# A nanobody against an actinomycete MarR-type protein

The target is an HTH marR-type domain-containing protein from Actinomycetota.

Target sequence: MAVTRQMRRHRPDNGLTLSQLQLLGEISRAGTTTPAELGVRLHVRAQSLTDSINELLGRGLIARRPDDNDRRRQLIDITDDGARLLQADRDERDAWLHATMRDNLTDLEFDLLMLVAPILRKLAYSDTAAGTLAT

Starting nanobody, numbered sequentially along the chain: QVQLVEYGGGSVQAGGYLRLSCVASGSIFLIIAMGWYRQAPGKERELVASITSLGKANYADSVKGRFTISRDNAKNTVYLQMNSLKPEDTAVYYCAAESFIYLQYDYWGQGTQVTVSS

Modelled complex:
Amino acid sequence: MAVTRQMRRHRPDNGLTLSQLQLLGEISRAGTTTPAELGVRLHVRAQSLTDSINELLGRGLIARRPDDNDRRRQLIDITDDGARLLQADRDERDAWLHATMRDNLTDLEFDLLMLVAPILRKLAYSDTAAGTLAT
Amino acid sequence: QVQLVEYGGGSVQAGGYLRLSCVASGSIFLIIAMGWYRQAPGKERELVASITSLGKANYADSVKGRFTISRDNAKNTVYLQMNSLKPEDTAVYYCAAESFIYLQYDYWGQGTQVTVSS
């Protein structure tokens, strides 16, 4: 996807790989989660996430704590630093996209794109059961 | 940048009601859906209700018939009317917005506490 490639080129340099940013994003969307639950969300085995989780922990972007109700479970949360890093990354990407659309689209083309976007959302969710993407 | 601010949380007795609102500001042209998620301690966030920019609403099974989501496009505001509240509805409620490009919820408010006592 050419647009996706261009957005990757205009990301802030925060020292994370794309897969580490994706993992941080999934933790943010989940709120509190576990490695097992992240594996389900990302369609990978939880063991394959160990190095990435440790990197995010070492940078202080996530925190790990035992579950008070089940001490065998380890809960993972995003930290304030992790949330700020994700917000800065999104802000830079969104600013680039807005400027690119302004510089390359007519007003009519922009308006048509904004009208079509919910229709594309409808089609994208038709392949997932009842639009339950977060669960 | 997109900013979401929640209003209307609080404490109520079981069987009571609350109305939450979420005001969106900033680069809102990227937003094609808004919704409410909730998170109880030690659990992942779960979808409660969502509504698209065209007005199509979806609900979690656990809240169907009790909660209603609506939006005011002129004010960039989404509401969640919560009726017949149960202690199980106790959670932090987050407003969320889905971006045009990624078709997933990428923007979140700071959350508002809802507590339902028996």

Every structure here is predicted, and every statement about binding is computed from those structures rather than measured.

## The target's arginines and the CDR2 edge

What does p.Asp106Asn do to a CDR3 residue that forms a salt bridge with target Arg29 and touches Arg90? It is predicted to be neutral, and the starting design remains the running best. Asparagine loses the bridge but hydrogen-bonds to Arg90 through its backbone, so the charge seems dispensable in this setting.

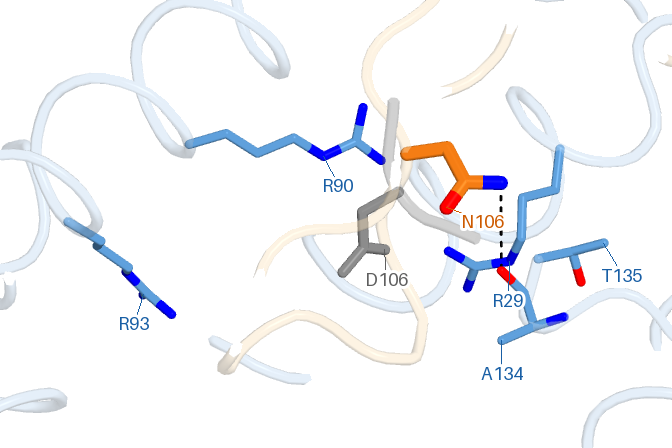
The replacement p.Asp106Asn near target Arg29, Arg90 and Arg93, with the old side chain gray, the new one orange and the target blue. Dashes in these pictures mark polar contacts in a single prediction; the text counts only contacts that most of the models share.

Can p.Lys56Ile matter, when this CDR2 lysine has no consistent contact with the target? Computed binding goes up, making this the running best. Isoleucine has no consistent partner at this stage either, although binder Leu30 now reaches target Met114. The local contacts do not explain the gain.

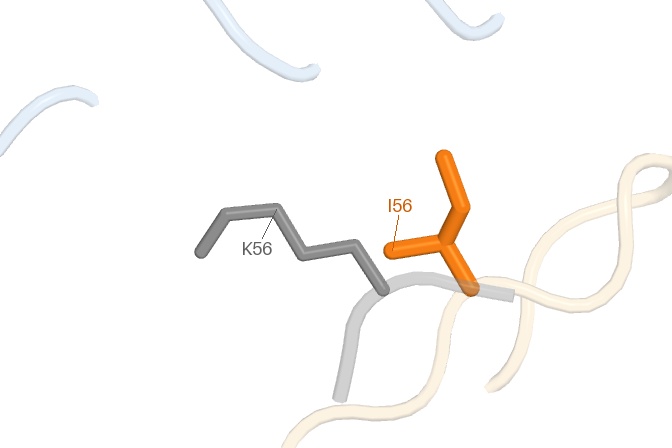
The replacement p.Lys56Ile, with no target residue near enough to draw.

What follows from p.Phe29Ala + p.Tyr102Phe, where the phenylalanine rests against target His98 and the tyrosine against Arg90? The pair is predicted to be beneficial and is carried forward. Ala29 still meets His98, and Phe102 touches both Arg90 and Arg93. Binder Ile101 and Tyr107 pick up target Arg93 and Asp94, respectively, while Phe100 loses target Met114. CDR3 may sit better, but neither replacement can be credited alone.

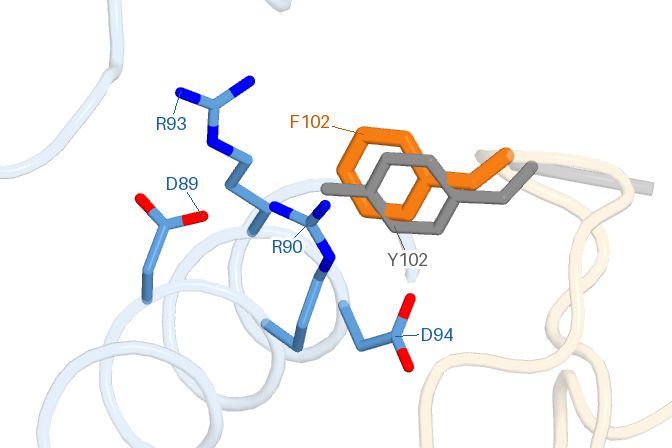
The replacement p.Tyr102Phe beside target Arg90, Arg93 and Asp94.

How does p.Tyr105Pro fare, given that this tyrosine hydrogen-bonds to target Arg121? It brings a large predicted gain and becomes the running best. Proline lies against target Arg29, and binder Ser50 takes up a hydrogen bond to Arg121. Binder Phe100 gains target Leu113 and Met114, though Ile101 loses Arg93. Proline restricts the backbone, so it may hold CDR3 in a shape that seats Phe100 better.

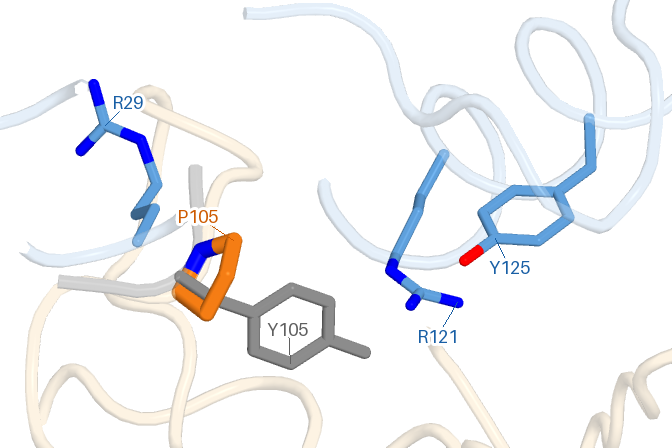
The replacement p.Tyr105Pro with target Arg29, Arg121 and Tyr125.

And p.Leu103Val, which shortens a CDR3 side chain touching target Arg121? Computed binding is about the same, and the running best stands. Valine meets target Ala124 and Tyr125 instead, perhaps trading one contact for others of similar worth.

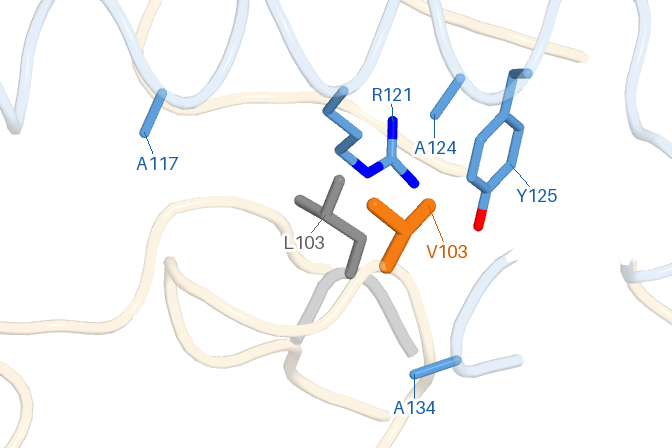
The replacement p.Leu103Val near target Arg121, Ala124 and Tyr125.

## CDR1, CDR2 and the middle of CDR3

Leu30 in CDR1 touches target Asp94, Leu97, His98, Met101 and Phe110, so what does p.Leu30Gly do? The variant is predicted to bind far more weakly, and leucine stays. Glycine only grazes His98 and Met114. Binder Ala29 also loses His98, and binder Val2 loses its backbone hydrogen bonds to target Gln87 and Asp91. Removing the side chain probably leaves a largely hydrophobic patch unfilled and loosens the neighboring backbone.

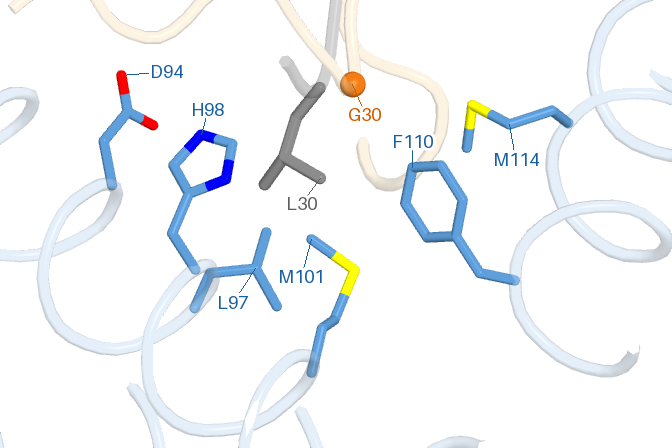
The replacement p.Leu30Gly among target Leu97, His98, Met101 and Phe110.

What about p.Tyr59Trp, at a CDR2 position without a regular target partner? The prediction is neutral, leaving the running best as it is. Tryptophan finds no partner either, so the larger ring seems to have nothing to engage.

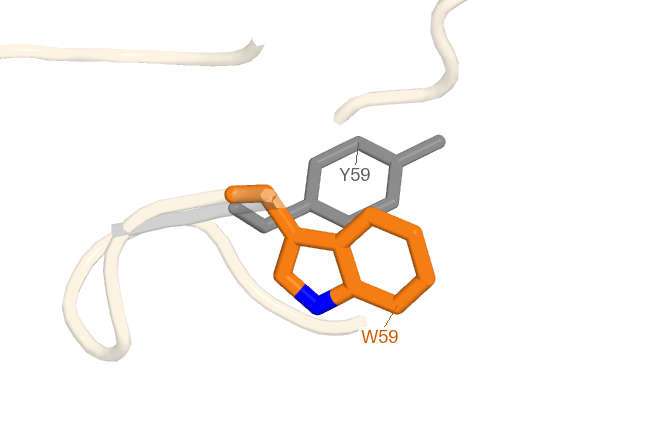
The replacement p.Tyr59Trp, with no target residue close enough to show.

Phe102 now lies against target Met7 and Arg93, so how does the design respond to p.Phe102Val? Computed binding hardly moves, and phenylalanine is kept. Valine just brushes Arg93, while binder Phe100 loses target Leu113 and Tyr107 loses its packing with Asp94. The ring at 102 apparently contributes less than its contacts suggest.

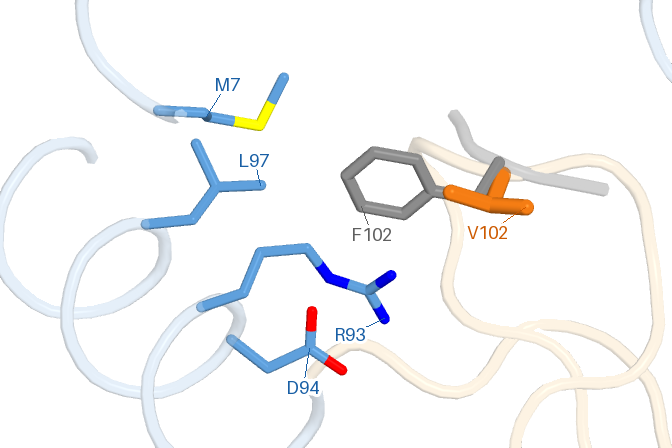
The replacement p.Phe102Val near target Met7, Arg93 and Leu97.

Binder Ser99 hydrogen-bonds to target Asp94, and Phe100 nestles among target Leu97, Met101, Leu113, Met114 and Ala117. What comes of p.Ser99Leu + p.Phe100Leu? The result is a predicted loss, and the pair is dropped. Leu99 touches Asp94 without the hydrogen bond, and Leu100 no longer reaches Leu97 or Ala117. Binder Ile32 gains target Met114, but the Val2 hydrogen bonds and the Ala29 contact disappear. Poorer filling at 100 or a greasy group beside an aspartate could each be responsible.

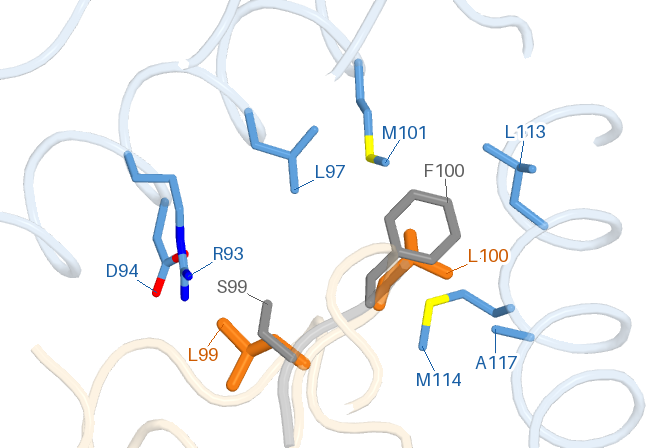
The replacements p.Ser99Leu + p.Phe100Leu with target Asp94, Leu97, Met101, Leu113, Met114 and Ala117.

What if p.Phe100Lys alone changes the ring that touches those same nonpolar residues? Computed binding goes down sharply, so Phe100 remains. Lysine makes no lasting contact. Binder Thr52 and Phe102 lose target Arg121 and Met7, respectively, and Val2 loses its bond to Asp91, although binder Gln104 gains a hydrogen bond to target Arg29. Burying a charge is costly, which probably keeps lysine out of this hydrophobic site.

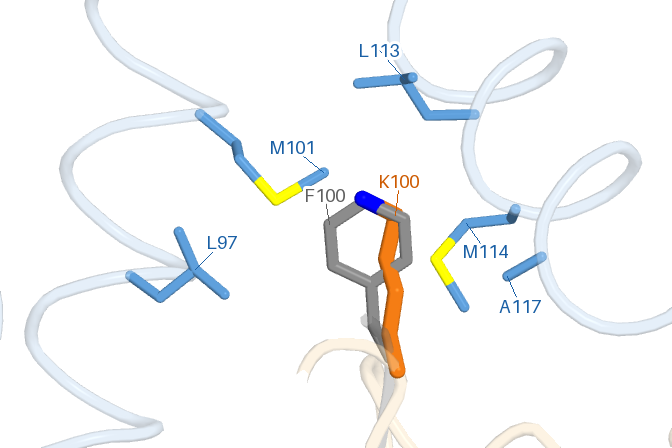
The replacement p.Phe100Lys beside target Leu97, Met101, Leu113, Met114 and Ala117.

## Around target Pro118 and Asp94

How much changes with p.Leu54Ser, where the CDR2 leucine contacts target Pro118 and Ile119? Little changes in predicted binding, and the running best holds. Serine keeps only Pro118, and binder Phe100 loses target Leu97. Position 54 probably lies at a forgiving edge.

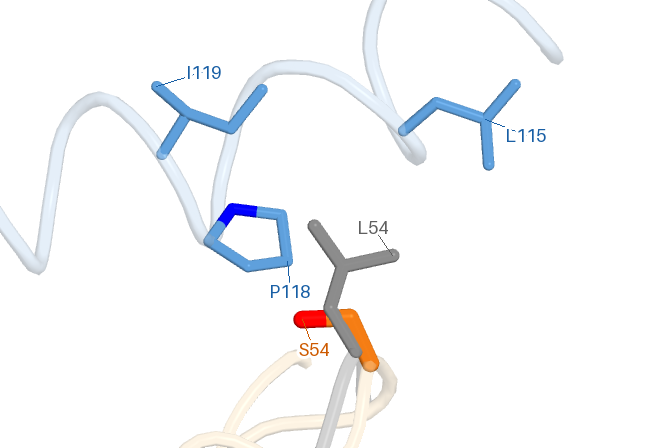
The replacement p.Leu54Ser near target Leu115, Pro118 and Ile119.

Binder Ile32 touches target Ala117 and Pro118, while Ser99 has its hydrogen bond to Asp94. What is the effect of p.Ile32Val + p.Ser99Ala? Together they are predicted to be neutral and are not adopted. Val32 keeps only Ala117, and Ala99 scarcely reaches Asp94. Binder Phe100 and Gln104 also lose target Leu97 and Arg29, respectively. The serine's hydrogen bond thus looks expendable, at least alongside Val32.

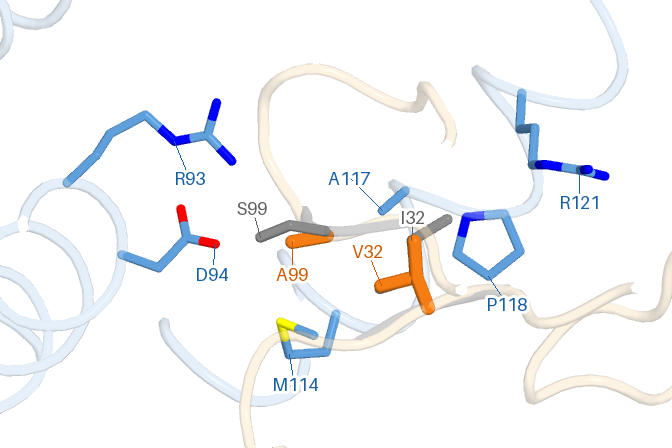
The replacements p.Ile32Val + p.Ser99Ala with target Asp94, Ala117 and Pro118.

Tyr107 lies along target Gln87, Arg90 and Asp94, hydrogen-bonding to Asp94 and the Arg90 backbone. Where does p.Tyr107Met lead? It is predicted to be deleterious, so tyrosine stays. Methionine makes only glancing contact with Asp94. Binder Asp106 loses its salt bridge to target Arg29, and Val2 its bond to Asp91. This polar site likely suits a flat ring bearing a hydroxyl, and methionine offers neither.

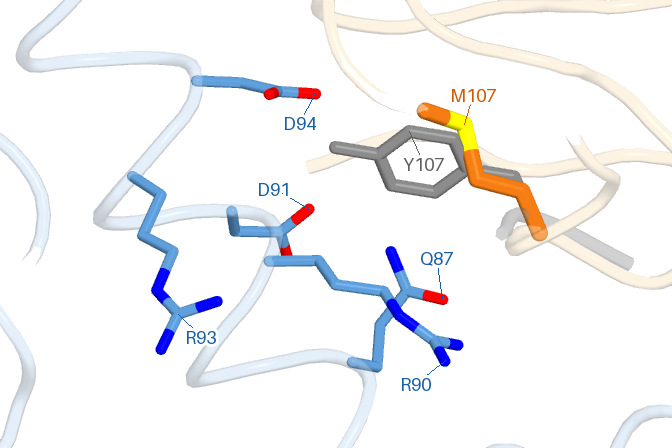
The replacement p.Tyr107Met among target Gln87, Arg90 and Asp94.

What does p.Ile32Val do by itself to the residue touching target Ala117 and Pro118? Computed binding stays about level, and the running best is unchanged. Valine again holds Ala117 and gives up Pro118. Isoleucine's extra methyl group seems to add little, so the earlier pair probably did not conceal opposing effects.

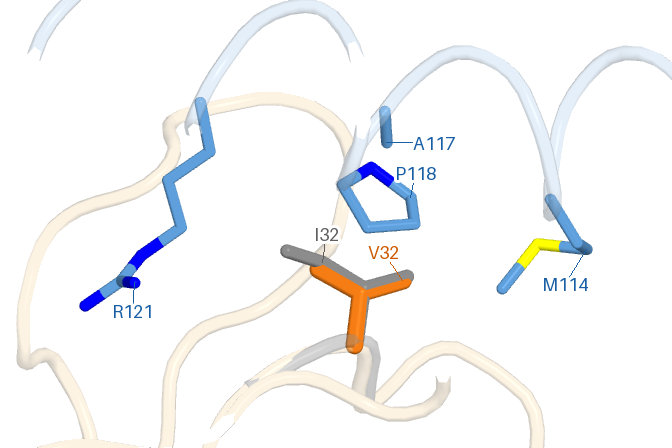
The replacement p.Ile32Val near target Ala117, Pro118 and Arg121.

## The acidic residues of CDR3

Binder Glu98 forms a salt bridge with target Arg121, and Asp106 now forms bridges with Arg29, Arg90 and Arg93. What happens with p.Glu98Arg + p.Asp106Ser? A large predicted loss follows, and both acids are retained. Arg98 puts positive charge beside Arg121, though it hydrogen-bonds to the backbone of target Leu133, and Ser106 hardly meets Arg90. Binder Ala33, Ser50 and Thr52 all lose Arg121, despite new target contacts from Phe102, Leu103 and Pro105. Repulsion and lost salt bridges are plausible causes, but this trial cannot separate the replacements. The earlier neutral p.Asp106Asn came when that residue had only the Arg29 bridge.

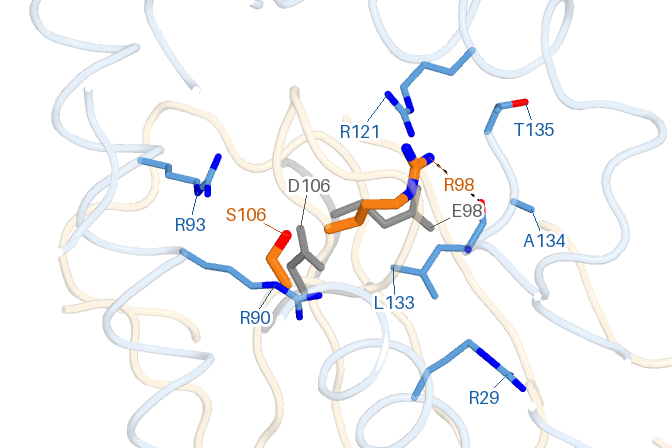
The replacements p.Glu98Arg + p.Asp106Ser with target Arg29, Arg90, Arg93, Arg121 and Leu133.

## The whole interface

The best design overall carries p.Phe29Ala + p.Lys56Ile + p.Tyr102Phe + p.Tyr105Pro. It is predicted to bind far more tightly than the start, with a confidently modelled interface in which Ile56 now touches target Lys122.

Final nanobody: QVQLVEYGGGSVQAGGYLRLSCVASGSIALIIAMGWYRQAPGKERELVASITSLGIANYADSVKGRFTISRDNAKNTVYLQMNSLKPEDTAVYYCAAESFIFLQPDYWGQGTQVTVSS

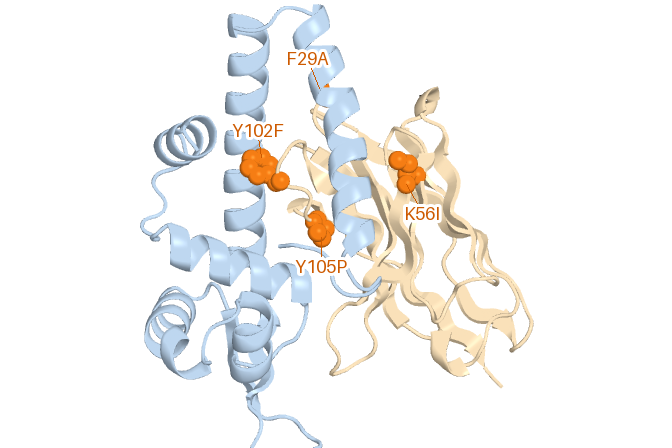
The final complex, with the target pale blue, the binder pale orange and the side chains that differ from the start as orange spheres.

The predictions favor bulky hydrophobic side chains, binder Leu30 and Phe100, on the target surface around Leu97, Met101, Phe110 and Met114. They also favor Tyr107 for packing and hydrogen bonding at target Arg90 and Asp94, Pro105 as a likely brace for CDR3, and Glu98 and Asp106, taken together, facing the target's arginines. Binder Gln39, Glu44 and Arg45 add framework contacts around target Ala30 to Thr33, but their importance is untested.

Binder positions 32, 54, 59, 102 and 103 tolerate the replacements tried. The predictions argue against stripping the side chain from 30, placing lysine at 100, pairing leucines at 99 and 100, giving up the tyrosine at 107, or removing both CDR3 acids while setting a positive charge against target Arg121.